Target, PasA protein from Cellvibrio: MSISNFSLVNQKLAFAKTLCVLVGEASLSSSISNSALHLRQDALLSSCAFQLSLAFHFYLREIADRSYLKNSGAISSLDELVQSLTQSDNYPSEIIELRELASQSGSWLEQLLRYTQAARQSPRKEKEQKSFPQDNLILAVDITASEEQSLSLTLEVVEFWTEAFRAMVLRQRDTSAEF

Starting design, a 64-residue minibinder: MTLEELLERAEELEDAFEALAEAAVARADGGDAKRIEDAYDIGDFYLANFRIMIKFAIRRERRQ

The two are predicted to dock like this:
Amino acid sequence: MSISNFSLVNQKLAFAKTLCVLVGEASLSSSISNSALHLRQDALLSSCAFQLSLAFHFYLREIADRSYLKNSGAISSLDELVQSLTQSDNYPSEIIELRELASQSGSWLEQLLRYTQAARQSPRKEKEQKSFPQDNLILAVDITASEEQSLSLTLEVVEFWTEAFRAMVLRQRDTSAEF
Amino acid sequence: MTLEELLERAEELEDAFEALAEAAVARADGGDAKRIEDAYDIGDFYLANFRIMIKFAIRRERRQ
Repeated sequence: MSISNFSLVNQKLAFAKTLCVLVGEASLSSSISNSALHLRQDALLSSCAFQLSLAFHFYLREIADRSYLKNSGAISSLDELVQSLTQSDNYPSEIIELRELASQSGSWLEQLLRYTQAARQSPRKEKEQKSFPQDNLILAVDITASEEQSLSLTLEVVEFWTEAFRAMVLRQRDTSAEF
Repeated sequence: MTLEELLERAEELEDAFEALAEAAVARADGGDAKRIEDAYDIGDFYLANFRIMIKFAIRRERRQ
């Protein structure tokens, strides 16, 4: 039985929510050392962000499916989806919103995409390189930039991303199902 | 039963689920209230998508 992109989006968002719940429960334990707690929290939060990145990839393919593109499985980025929809003379409102969110500094989607892109860059000298552009961040390391990136995620941020993503998906799906 | 009648039933189920969740959260103490609310959030998302799938089915039927 094949799993649709629609169902995969639901699954990955449910995984993300479940991981957030686990983070909240684990933080209530008083028997764990601070270093063990931090490792557990980092593992759970980074796993949540990974599930959200998968949800986004499958959601792009879900939009492609709804737009009757023949090659939805080849879509791996928003830019690729936009290019394919433009070639088919189709431009659903979901894409207008996604492009606006992805380009809006500080939006939940822009933050999620920036985080997941950075997480995929994993050379052994990642801490020495300190993000992009390296020249700016090395100079800013004396201030705060490398600490922000090295501390990674908080539950508050990941919950915000998860809730915003779920709300957007439901709204866009509901609107596209109008008859 | 038509898909439109089923859609109405799905909407009623969603409302009932929300009311039940609100009552349960109000009765439970701190930690249990949070666990119930989290379970509701997961379930509600699936119920909403179930309703949306019925809407898609209605749209396809009307286009035939």

All structures here are computed models of the binder with its target, and every binding outcome is a prediction drawn from them rather than a measurement.

## Candidate 1

With the substitutions F56V/R59E in its second helix, the binder was predicted to bind more weakly than the starting design. F56 had rested against target R66, S176 and A177, whereas the smaller valine reached only A177. E59 still touched target F179 but lacked the arginine's hydrogen bond to the S176 backbone. Binder L7, K55 and I58 also lost contact with F179, although binder R63 gained a hydrogen bond to its backbone. Looser packing around the target's C-terminus probably accounted for the result, but the two substitutions could not be separated. The starting design was retained.

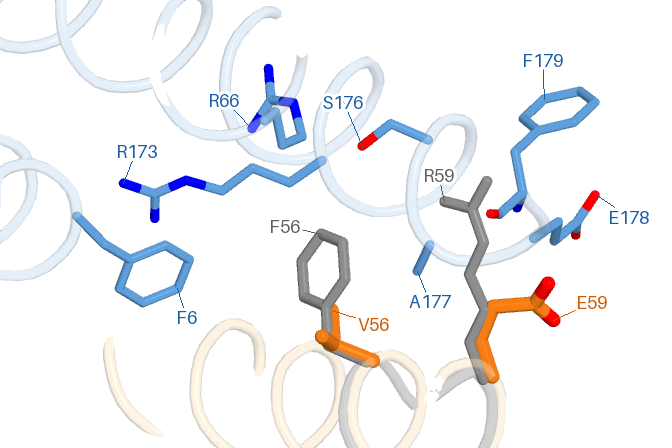
F56V/R59E, with old side chains in gray, new ones in orange and target residues, including R66, S176, A177 and F179, in blue. These views use one predicted model apiece and draw its polar contacts as dashes; the text counts only contacts that most of the models share.

## Candidate 2

M53L/R59K was predicted to bind more tightly than the starting design and became the best design so far. Leucine took over the methionine's hydrophobic contact with target F6, and lysine preserved both the hydrogen bond to the target S176 backbone and the packing on F179. Elsewhere, binder R63 formed a hydrogen bond to target Y68. Leucine is less flexible than methionine and may have settled against F6 at lower cost, but the nearly unchanged contacts did not show which substitution mattered.

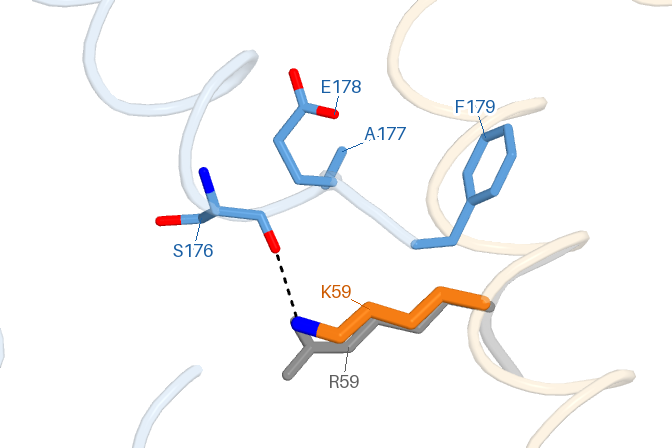
R59K beside target S176, A177, E178 and F179.

## Candidate 3

A21K/D44T left predicted binding about the same as that of the best design so far. Neither binder position made a steady contact with the target before or after the change, which probably explained the tolerance. Binder D41 no longer lay close to the like-charged target E163, but this brought no evident benefit. The substitutions were not kept.

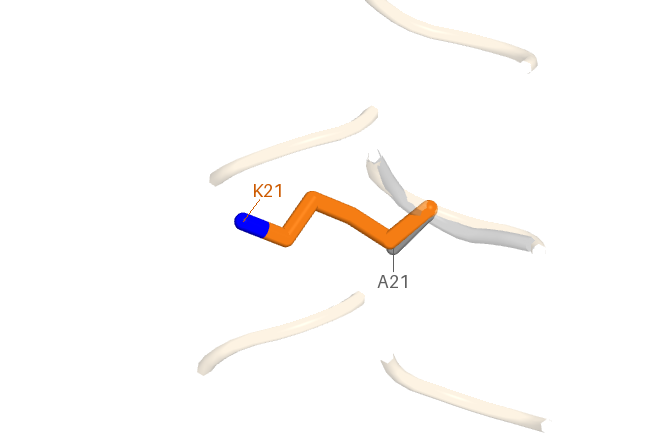
Binder substitution A21K, with no target residue near enough to be drawn.

## Candidate 4

Weaker binding was predicted for A21K/N49V, which was set aside. Binder N49 had packed against target F6 and formed a hydrogen bond to R173. Valine, whose side chain cannot form hydrogen bonds, lay against F6 and N10 instead, while binder I52 gained contact with target L170. Because K21 stayed clear of the target and had been tolerated in candidate 3, N49V was the likelier cause. In these surroundings, the added packing apparently did not make up for the lost polar contact.

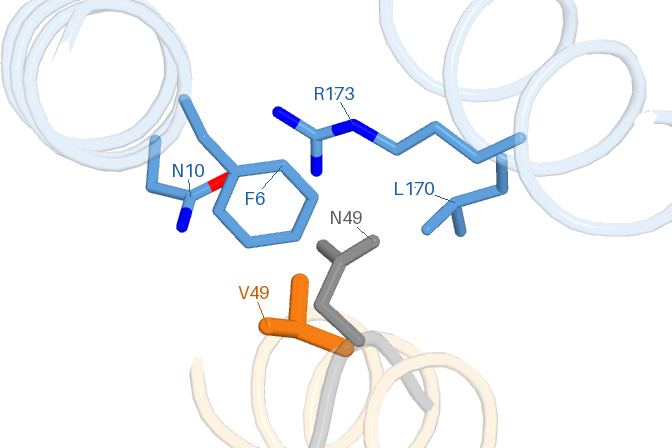
N49V among target F6, N10, L170 and R173.

## Candidate 5

For E8K/A26K, the prediction was essentially unchanged. Both positions lay in the binder's first helix, and neither engaged the target with its old or new side chain. Binder D41 lost its packing on target K17 but also its proximity to the like-charged E163. Added positive charge at these sites away from the interface seemed to matter little, and neither substitution was carried forward.

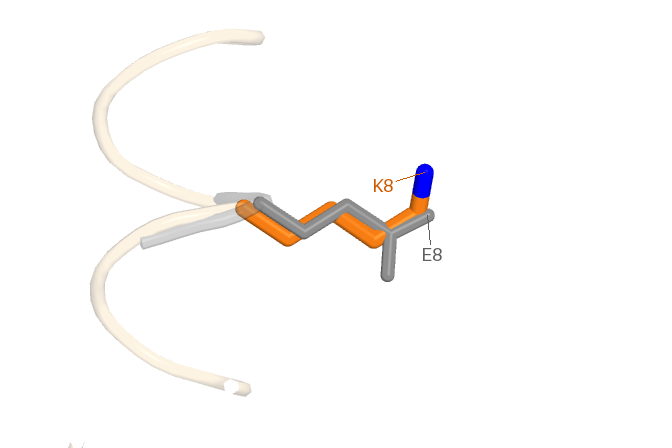
Binder substitution E8K, too far from the target for any of its residues to be drawn.

## Candidate 6

F45L/L53S was predicted to bind more weakly than the best design so far and was dropped. The ring of binder F45 had packed against target N10, L13, R166 and L170; leucine lost N10 and picked up A14. At position 53, the small, polar serine only grazed target F6. Binder D44 gained a salt bridge to target R166 and binder D38 packed against target K17, but binder K34 also came near that like-charged lysine. Reduced hydrophobic coverage was a plausible cause, at either or both of the substituted sites.

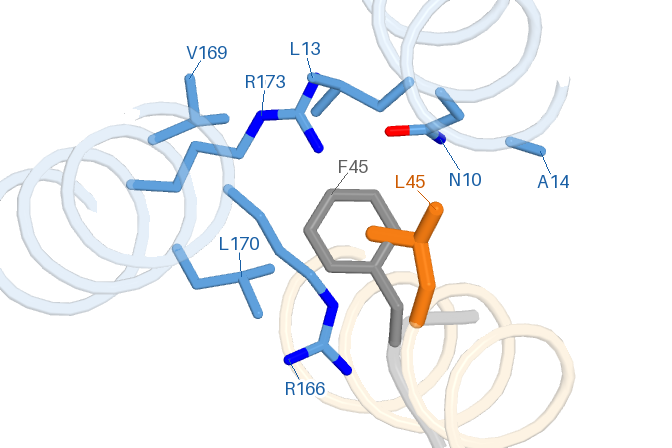
F45L with target N10, L13, A14, R166 and L170.

## Candidate 7

A19E/A26K/N49V was predicted to bind far more weakly, leaving candidate 2 as the best design so far. As in candidate 4, V49 packed on target F6 and N10 without the hydrogen bond to R173, and binder I52 reached target L170. Binder E19 and K26 made no steady contact with the target, so the contacts did not explain the larger decline. A19E may have disturbed the binder's own fold, but it was not tested alone.

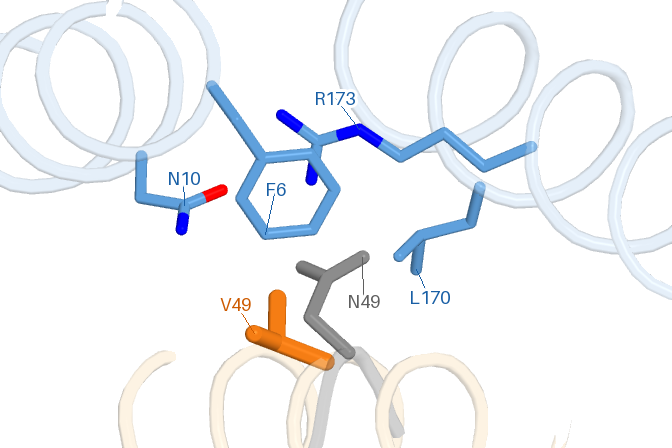
N49V shown against target F6, N10, L170 and R173.

## Candidate 8

The model predicted much weaker binding for F45M/L53E, and the pair was discarded. M45 touched target N10, L13, A14 and R166 but lost the phenylalanine's contact with L170. E53 still reached target F6, placing a carboxylate beside a nonpolar ring, where shedding water is costly. Binder K34, D38 and D44 gained the same contacts as in candidate 6, and D41 moved away from target E163. Both candidates had removed the ring at 45 and made 53 polar, so their individual effects remained unresolved.

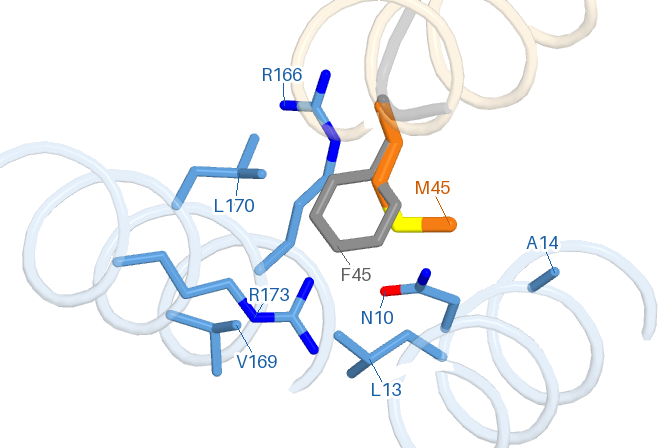
F45M with target N10, L13, A14, R166 and L170.

## Candidate 9

A26K/Y46A was predicted to bind about as tightly as the best design so far and was not adopted. Binder Y46 had packed against target N10 and A14, while alanine made no steady contact; K26 again stayed away from the target. Meanwhile, binder I52 gained contact with target L170, and binder K55 formed a hydrogen bond to the target D174 backbone. Either the tyrosine had contributed little despite its size, or these gains offset its removal.

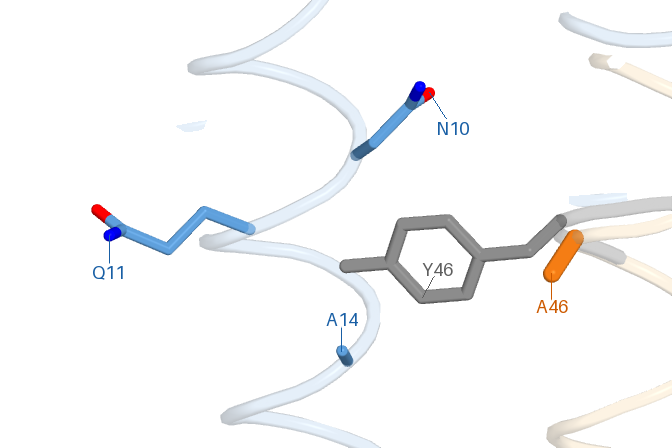
Y46A near target N10, Q11 and A14.

## Candidate 10

Tighter binding was predicted for A21K/Y46A/N49V, and all three substitutions were carried forward as the best design so far. Binder K21 and A46 made no steady target contact, and V49 packed on target F6 without a hydrogen bond to R173. The I52 and K55 contacts seen in candidate 9 returned, joined by a salt bridge between binder K34 and target E159.

This sequence differed from candidate 4 only by Y46A, so removing the tyrosine turned a predicted loss into a gain, although it had brought no benefit alongside N49 in candidate 9. Positions 46 and 49 lie about one helical turn apart, and both Y46 and V49 had touched target N10 in earlier models. One interpretation is that tyrosine and the branched valine crowded this region together, and that alanine let the helix settle.

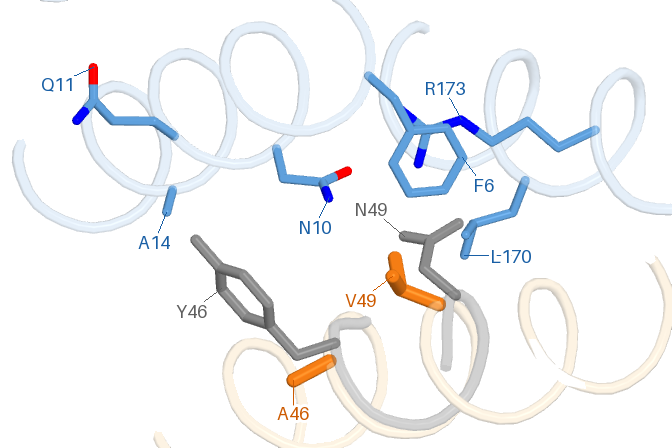
Y46A/N49V with target F6, N10, A14, L170 and R173.

## Candidate 11

F45Y/I58G was predicted to bind far more weakly than the new best design and was not kept. No reliable bound arrangement emerged, so new contacts could not be assigned. Tyrosine added a hydroxyl to the ring that had packed against target N10, L13, R166 and L170, possibly without a hydrogen-bonding partner. Glycine removed the side chain that had touched target F179, and it also tends to destabilize helices. Either change could have been responsible.

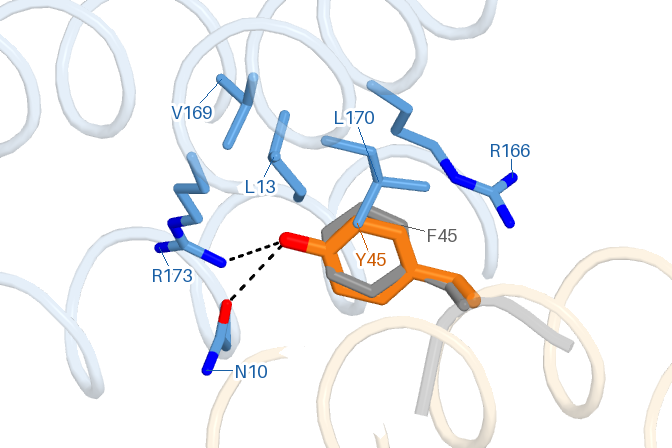
F45Y with target N10, L13, R166 and L170.

## Candidate 12

D38E/R62K gave a large drop in predicted binding and was rejected. Binder D38 had formed a salt bridge with target K17 and packed on target V21, while binder R62 had lain against target F179. The model could not place this candidate with confidence, leaving the cause uncertain. Both substitutions preserved charge, which suggested that the reach of the aspartate or the flat guanidinium group of the arginine mattered as well.

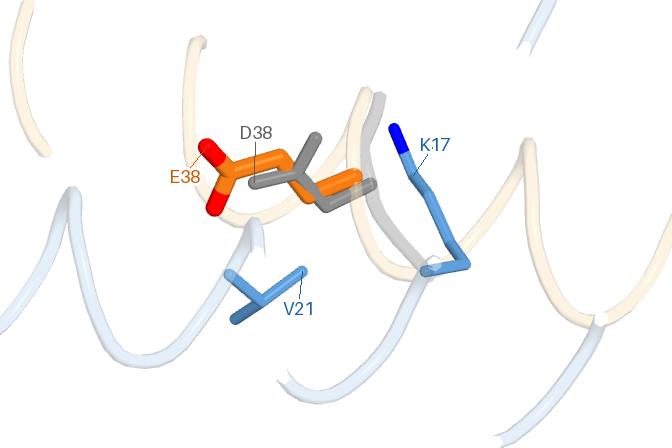
D38E beside target K17 and V21.

## Candidate 13

Much weaker binding was predicted for K55L/F56W, so the best design so far stood. Binder K55 had formed salt bridges with target D174 and E178, hydrogen-bonded to the D174 backbone and packed on A177 and F179. Leucine could supply none of those polar interactions, and tryptophan may have been too bulky for the site of F56 against target R66, S176 and A177. With no dependable model of the complex, neither explanation could be confirmed.

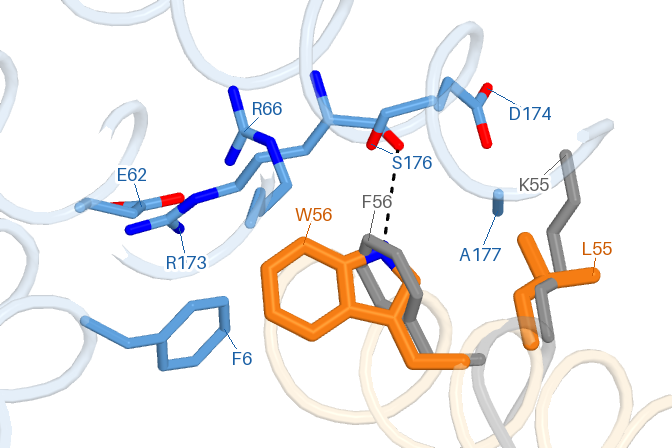
K55L/F56W with target R66, D174, S176 and A177.

## Candidate 14

F45W/R63S made no appreciable difference to predicted binding and was not carried forward. Tryptophan retained the phenylalanine's packing on target N10, L13, R166 and L170 and added a hydrogen bond to the R166 backbone. Serine lost the hydrogen bond from binder R63 to target Y68, and binder D38 came near the like-charged target E159. Gains and losses may have cancelled. The site evidently had room for a larger ring, so bulk alone was unlikely to have been the difficulty with tyrosine in candidate 11.

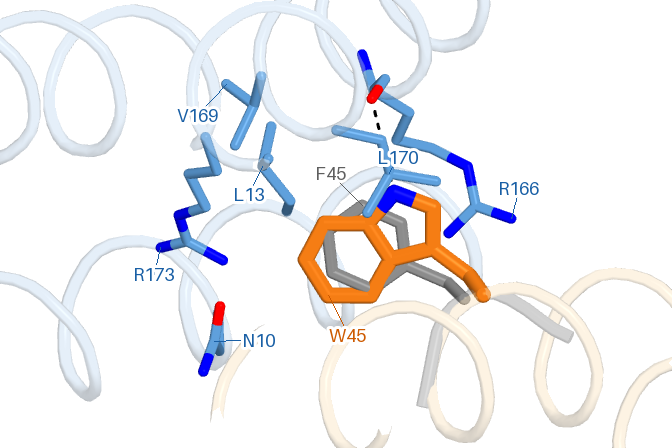
F45W with target N10, L13, R166 and L170.

## Candidate 15

A48S/L53V was predicted to bind far more weakly than the best design so far and was discarded. Binder A48 had packed against target L170, and L53 against target F6. Serine introduced a hydroxyl at a nonpolar contact, while valine offered less reach than leucine, and both favor helices less than the residues they replaced. These explanations remained tentative because the binder's position on the target could not be reliably modeled.

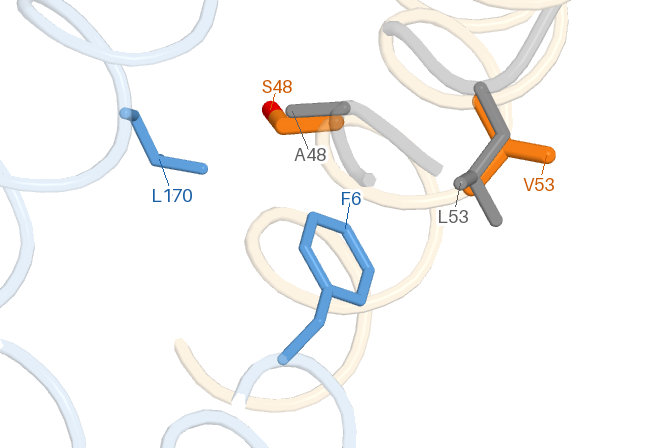
A48S/L53V near target F6 and L170.

## Candidate 16

E8K/K59Q was predicted to bind more tightly, and both substitutions were kept. Glutamine preserved the lysine's hydrogen bond to the target S176 backbone and its packing on A177 and F179, and added a hydrogen bond to the E178 backbone. Its neutral amide can both donate and accept hydrogen bonds, which suits exposed backbone at the end of a helix. The gain came despite binder D38 lying near the like-charged target E159. Binder K8 made no steady target contact and had been tolerated in candidate 5, making K59Q the likelier contributor, though it was not tested alone.

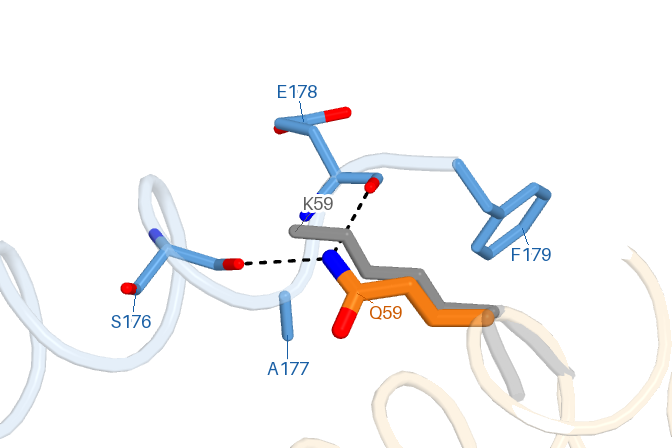
K59Q beside target S176, A177, E178 and F179.

## Final design

Candidate 16 was the best design overall and was predicted to bind far more tightly than the starting design, from which it differed by E8K/A21K/Y46A/N49V/M53L/R59Q.

Final sequence: MTLEELLKRAEELEDAFEALKEAAVARADGGDAKRIEDAYDIGDFALAVFRILIKFAIQRERRQ

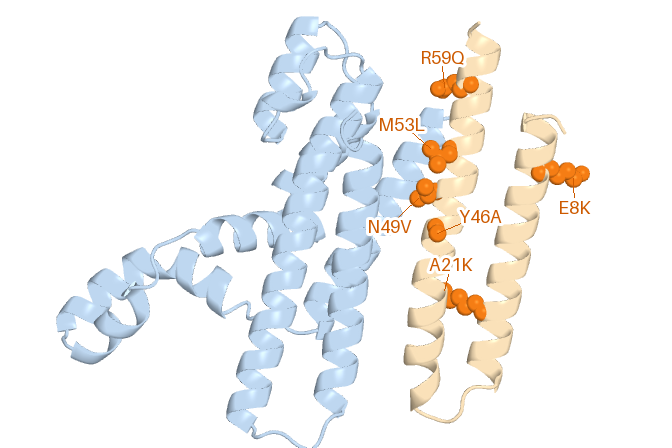
The whole final complex, with the target in pale blue, the binder in pale orange and the side chains that differ from the start as orange spheres.

## What the predictions favored

The binder's second helix carried nearly all of the interface. At its center, the predictions favored phenylalanine or tryptophan at 45 against target N10, L13, R166 and L170, with A48 and I52 also covering L170. Target F6 was best served by leucine at 53 and valine at 49, the valine only when Y46 had been reduced to alanine.

Around the target's C-terminus, the favored design had F56 against target R66, S176 and A177, a lysine at 55 for target D174 and E178, and a glutamine at 59 to hydrogen-bond with the backbone. Binder L7, I58 and R62 packed around target F179, and binder R51 paired with D174. At the other end of the helix, binder D38 and D41 paired with target K17, and binder K34 with target E159. Binder positions 8, 21 and 26 lay outside the interface and tolerated lysine.

The predictions argued against combining V49 with Y46. Other changes appeared only in unfavorable combinations and so warrant caution individually: leucine, methionine or tyrosine at 45; serine at 48; shorter or polar residues at 53; leucine at 55; valine or tryptophan at 56; glycine at 58; glutamate at 19 or 59; and even the charge-preserving D38E and R62K.